The target was a DUF488 domain-containing protein from Pseudomonadota. Its binding site was a mostly helical surface, where exposed nonpolar side chains lay among acidic and other polar ones.

Target sequence: MVVTKPKLYTIGYENVGQADFVAALKAAKVKTLVDVREVANSRRAGFAKKSLSAALDKAGITYIHMKPLGTPKAGREAARKGDAKTMSRIFEAKLVEPESQLALAQTADLAKRGRTCIMCLEHDWRGCHRAIVAAHIEEEFALKPEHLSPAPR

The starting design was a minibinder of 93 residues: MTEEERRMELAKVIGRILKKAQKKYKALAEEAGKAGEKHYKKLRKALNAVFMDAMMINPDVTIEEVEETLEKKLKEFVKELEAVAKREAKKRQ

Folding the sequences together gives this model.
Amino acid sequence: MVVTKPKLYTIGYENVGQADFVAALKAAKVKTLVDVREVANSRRAGFAKKSLSAALDKAGITYIHMKPLGTPKAGREAARKGDAKTMSRIFEAKLVEPESQLALAQTADLAKRGRTCIMCLEHDWRGCHRAIVAAHIEEEFALKPEHLSPAPR
Amino acid sequence: MTEEERRMELAKVIGRILKKAQKKYKALAEEAGKAGEKHYKKLRKALNAVFMDAMMINPDVTIEEVEETLEKKLKEFVKELEAVAKREAKKRQ
């Protein structure tokens, strides 16, 4: 077993089947998937918390839901309207709350110990709050992210 | 105090400090420009290093010691940010 280098990845599941999603994580040798969705009960087949966690467990990938790194409802509404500036302002304000700071530091620590991937819905990471999480980890914990792009179904 | 309780108390401390830093930075961001942004990012990195050490590396550091350290860094940041803002404003005159 080779000691893995610290690495942060991001991934989105928009239009991606569960099998291809897990395959992308395995190809990148991800050990831990951190789910940064505020609401992890997805209507997308295979992406609700329980189903996804079970599939990842079979693949030897640890699943952790970090709800404090999710976008509050007001921020998600702003993002749906295409108002990225408002979404970012709302999410940045949430990130200074104690629970969010703890979750951010825990995610960075996981990434320093092994290959860790954060996930949310959007295919394009630039349109997702995971970009903001990744930027904070890069700037504040010195871990450069790599953005995975699994093929759409 | 349990480990979970200690981690949450540490998170509350850094959260309070980050809120103060964010408020001060927002008040001076336009004047201080990119130099001010650089100082703000440097502060956030320093605060998180202290927080991570207390959470994961040094369980014997007390919450009070962490708070004192973070408050000192915040005070230094405020002084530096104000100095940067004055210098940048002077360049525009």

All structures and outcomes here were computed, so "stronger" and "weaker" describe the predicted quality of an interface, untested by experiment.

Two binder helices met the site. Helix 1 lay across target V96, P98, E99 and Q101. Helix 2 set basic side chains against target E139 and E140, and nonpolar ones against target L102, A105 and F141. Each candidate carried one substitution in the binder and was compared with the reference, the best design up to that point, beginning with the starting design.

R44K, in helix 2, was expected to give a weaker binder. The arginine had formed a hydrogen bond with target H136 and lay against target E140 in a salt bridge. With lysine, the binder could not be placed reliably. Lysine keeps the charge but lacks the broad guanidinium group, which suggested that arginine's shape and hydrogen bonding mattered too.

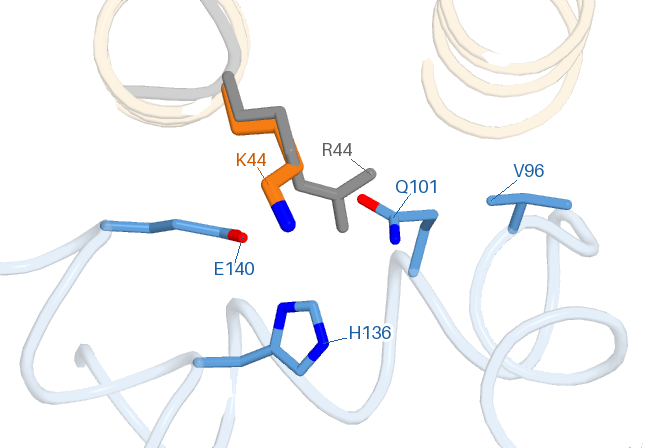
R44K laid onto the reference pose, with the old side chain in gray, the new one in orange, and target V96, Q101, H136 and E140 in blue. Each close-up shows one of several predicted models, with close polar atoms joined by dashes; the text counts only contacts that most of the models share.

The helix 1 substitution A11V was predicted to be very damaging. The alanine's methyl group had rested on the ring of target P98, and the valine candidate yielded no dependable complex. Valine is wider, branches next to the backbone and is less suited to a helix, so it probably fitted this close contact poorly.

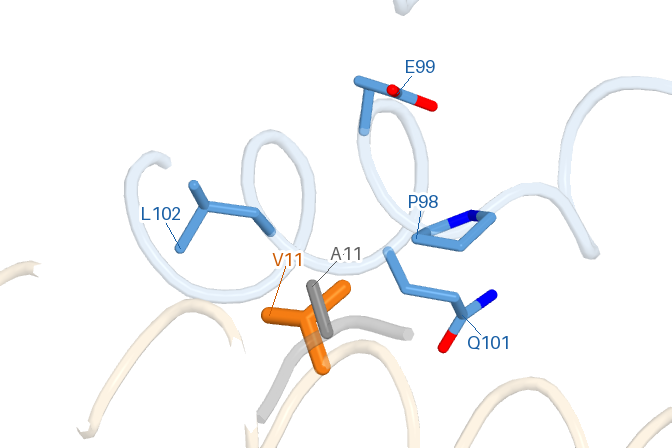
A11V beside target P98, E99, Q101 and L102.

With R44M, the design was expected to be a much weaker binder. Methionine is long but neutral, and cannot reproduce arginine's salt bridge to target E140. No trustworthy arrangement of the two chains emerged. Since lysine had cost less, positive charge seemed to supply part of what this position needed beside the acidic patch.

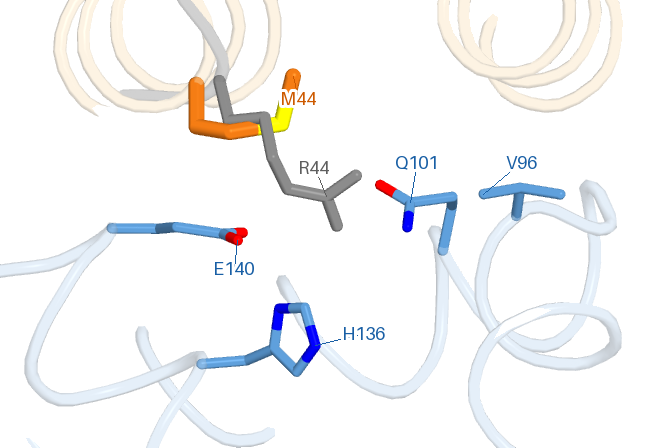
R44M overlaid on the reference pose, with target V96, Q101, H136 and E140.

M56Y, in helix 2, was predicted to be highly advantageous. Methionine had only grazed target D109, whereas tyrosine packed against it. Elsewhere, binder A11 gained a contact with target L102, and binder M52 with target A108. A rigid ring with a polar hydroxyl may have suited this charged part of the surface and helped both helices settle. This candidate became the reference.

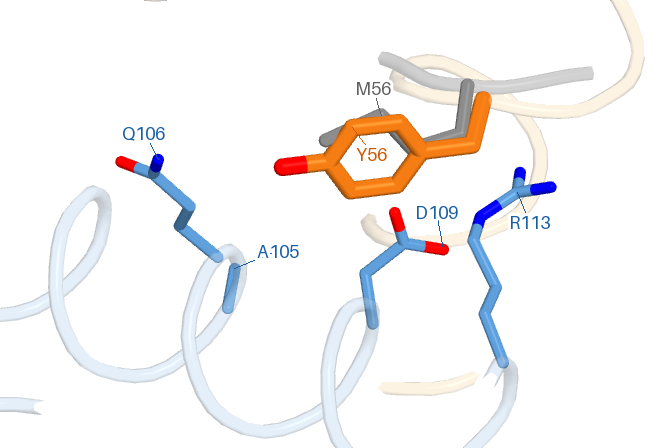
M56Y with target A105, Q106, D109 and R113.

Against the new reference, A11F was expected to make a weaker binder. Alanine had touched target P98 and L102, but phenylalanine met target A105, Q106 and D109, and the binder sat in a different pose. The ring was probably too large for the original space, and the contacts it found elsewhere apparently did not compensate.

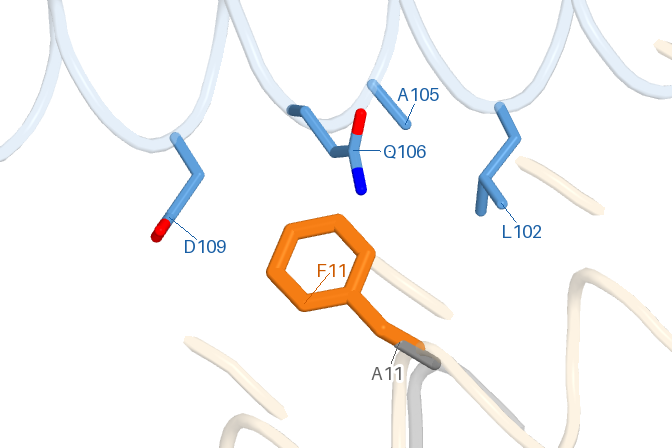
A11F with the reference binder laid onto the new pose, showing target L102, A105, Q106 and D109.

K12R was predicted to be severely damaging. This helix 1 lysine had lain against target P98, and with arginine the binder's position became uncertain. Charge was conserved, so the bulkier tip may have been at fault, although that contact did little to explain so large an effect.

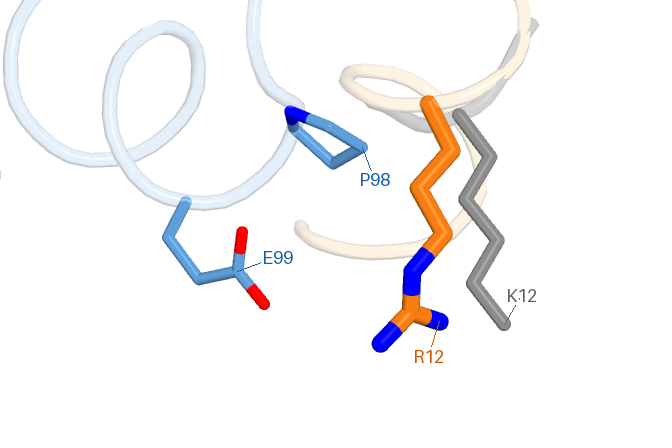
K12R superimposed on the reference pose, near target P98 and E99.

A much weaker binder was expected from G15A. The glycine, in helix 1, had made only glancing contact with target V96, and the alanine candidate had no reliable docked structure. Alanine usually stabilizes a helix relative to glycine, but here the absence of a side chain may have let the helix approach the target closely.

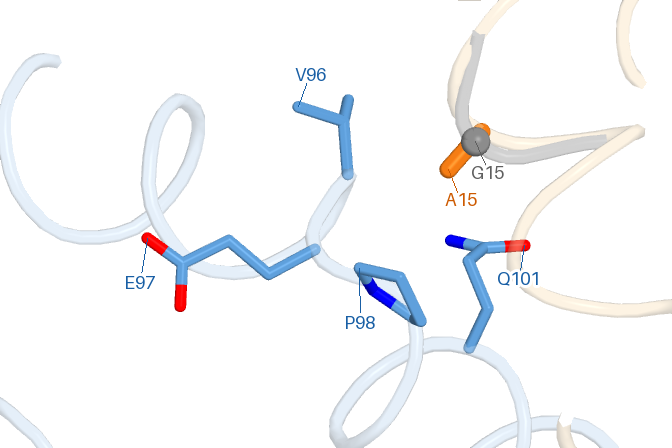
G15A placed on the reference pose, with target V96, E97, P98 and Q101.

In helix 2, N48S was predicted to be very damaging. The asparagine had hydrogen bonded to target E140 while packing against both it and target F141. Serine left the binding mode unresolved. It can also form hydrogen bonds, but was probably too short to reach the same partners.

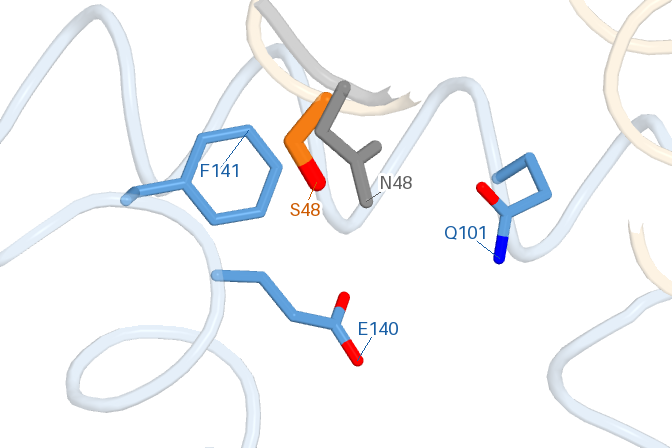
N48S laid onto the reference pose, beside target Q101, E140 and F141.

The candidate carrying R7F was expected to be a far weaker binder. The arginine, in helix 1, had scarcely reached target L102. Although phenylalanine can pack well against leucine, no convincing complex was obtained. The slight original contact did not account for this result.

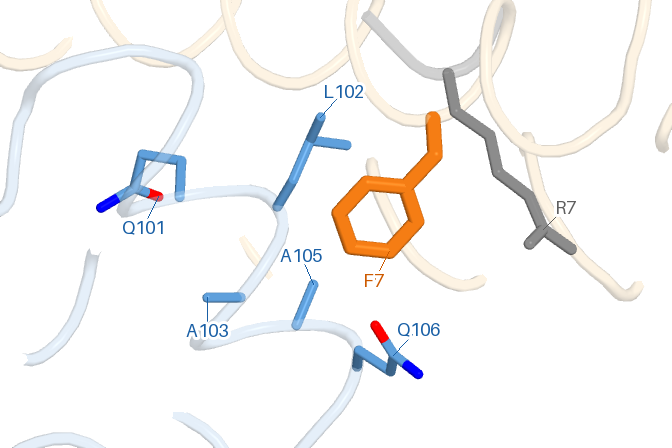
R7F overlaid on the reference pose, with target Q101, L102, A103, A105 and Q106.

N48K was predicted to be strongly advantageous. Lysine preserved the packing against target E140 and F141, replaced the hydrogen bond to E140 with a salt bridge, and added a hydrogen bond to target Q101. Binder M52 lost its contact with target A108. Taken with the serine result, this suggested that position 48 benefited from reach and positive charge, which let one side chain link separate stretches of the target. The reference now carried N48K/M56Y.

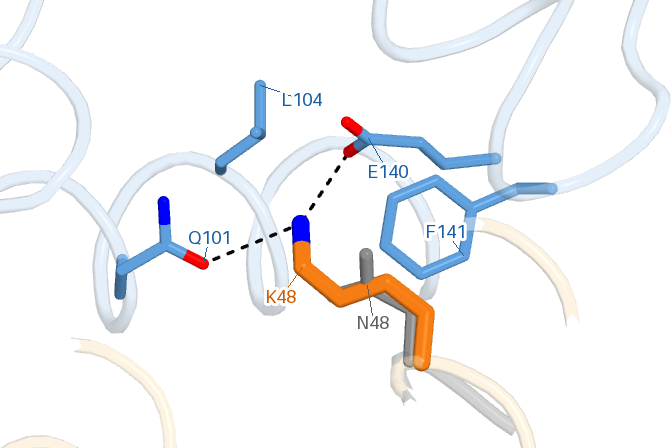
N48K among target Q101, L104, E140 and F141.

For K12E, the expectation was a much weaker binder. Lysine had packed against target P98, and glutamate gave no well-defined pose. A shorter, negative side chain might cover the proline less well and be repelled by target E97 and E99. Charge could not be the whole explanation at this position, however, because arginine had also fared badly.

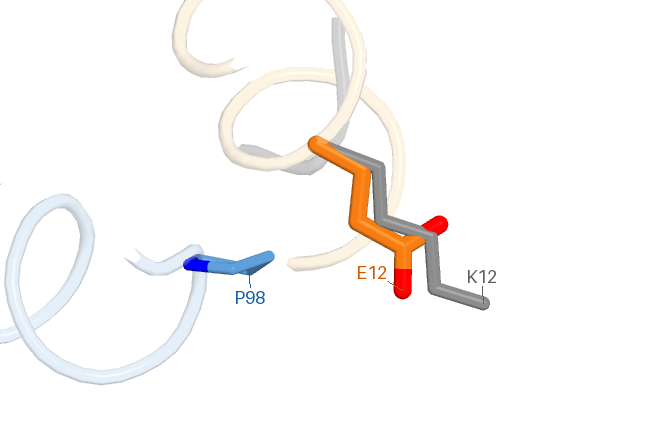
K12E superimposed on the reference pose, next to target P98.

L18M, in helix 1, was predicted to be highly damaging. Leucine had fitted against target V96 and Q101, whereas the methionine candidate could not be docked with confidence. Both residues are nonpolar and similar in size, so leucine's branched, less flexible shape was the likely difference.

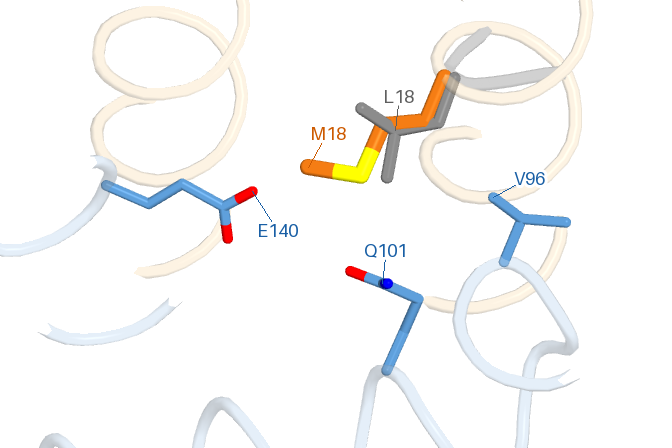
L18M placed on the reference pose, with target V96, Q101 and E140.

The helix 2 substitution M52F was expected to produce a weaker binder. Methionine had contacted target A105, D109 and F141. Phenylalanine kept D109 and F141 but exchanged A105 for target A108 and K112, while binder R44 stopped packing against target E140. The rigid ring may have fitted less well than the flexible chain, unsettling a useful contact along the same helix.

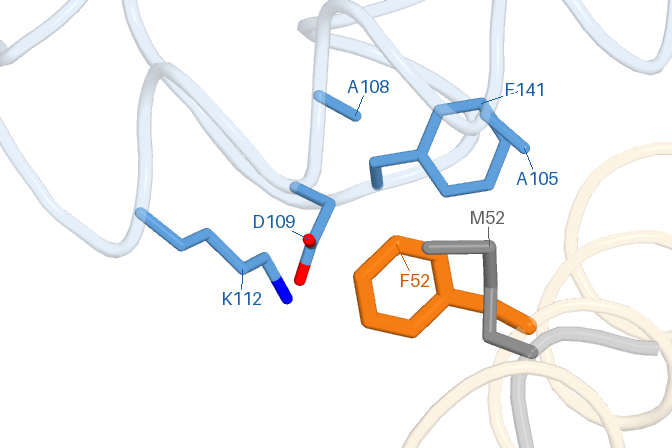
M52F with target A105, A108, D109, K112 and F141.

A11G was predicted to be severely damaging. It removed the methyl group that had met target P98 and L102, and the model no longer settled on a credible complex. Glycine probably left a gap and may also have loosened the helix. With larger and smaller residues both disfavored, alanine appeared to match the available space.

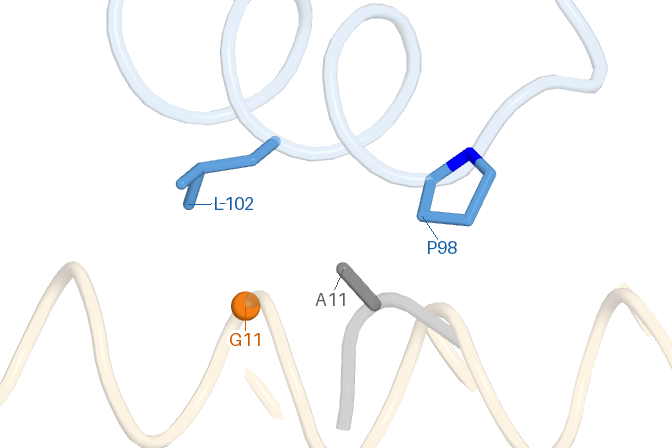
A11G beside target P98 and L102.

With Y56Q, a far weaker binder was expected. The tyrosine had leaned on target D109, and glutamine left the binder without a secure placement. Glutamine could in principle hydrogen bond to aspartate, so polarity alone seemed insufficient. Both it and methionine fell well short of tyrosine, pointing to the value of the broad ring.

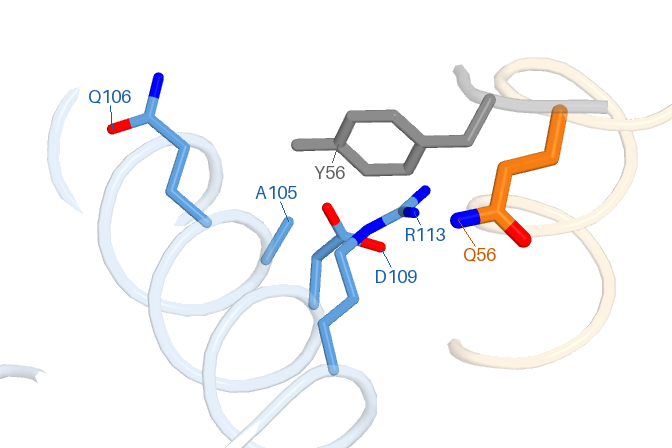
Y56Q laid onto the reference pose, with target A105, Q106, D109 and R113.

K26Y, in helix 1, was predicted to be advantageous. Lysine had made no consistent contact with the target, while tyrosine packed against target R89. Binder Q22 also gained a hydrogen bond to the backbone of target E92, and binder R44 gained packing against target H136. An aromatic ring can lie along an arginine without the repulsion a lysine would meet, which plausibly allowed the interface to extend. The substitution was kept.

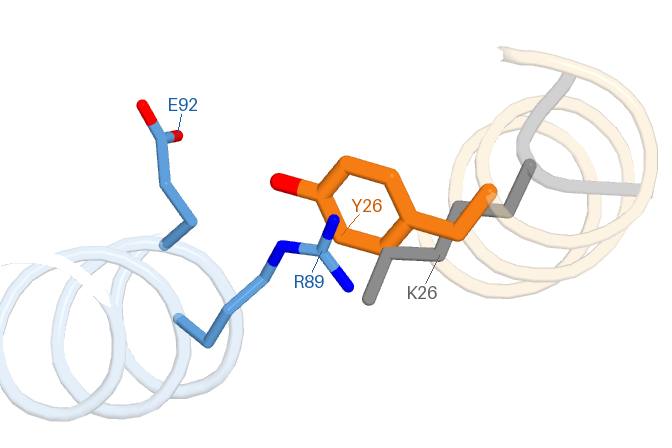
K26Y with target R89 and E92.

The best design overall was K26Y/N48K/M56Y. Its interface was modelled with confidence, and it was expected to be a much stronger binder than the starting design.

Final sequence: MTEEERRMELAKVIGRILKKAQKKYYALAEEAGKAGEKHYKKLRKALKAVFMDAMYINPDVTIEEVEETLEKKLKEFVKELEAVAKREAKKRQ

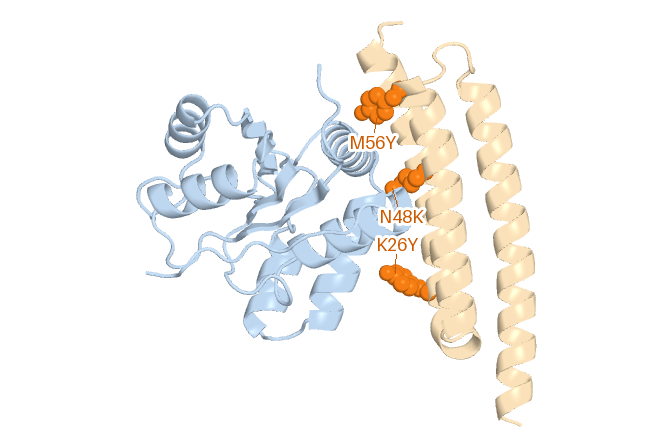
The whole final complex, with the target in pale blue, the binder in pale orange and the side chains of K26Y/N48K/M56Y as orange spheres.

Along binder helix 1, the predictions favored a close fit to the target surface from V96 to L102: alanine at 11, lysine at 12, glycine at 15 and leucine at 18, with tyrosine at 26 extending the contact to target R89. Along helix 2, they favored long, positive side chains facing target E140, specifically arginine at 44 and lysine at 48. These were followed by a flexible methionine at 52 against target A105 and F141, and a tyrosine at 56 against target D109. Binder M8, I14, K19, Q22, K41, K45, F51 and M55 also took part in the final interface, but were never varied.

The predictions argued against changing the size of binder positions 11 and 15, shortening 48, removing the charge at 44 or the ring at 56, making 12 acidic, and placing phenylalanine at 7 or 52. Even the conservative substitutions K12R, L18M and R44K were predicted to be damaging, so this target appeared to call for side chains of a particular shape as well as a suitable charge or polarity.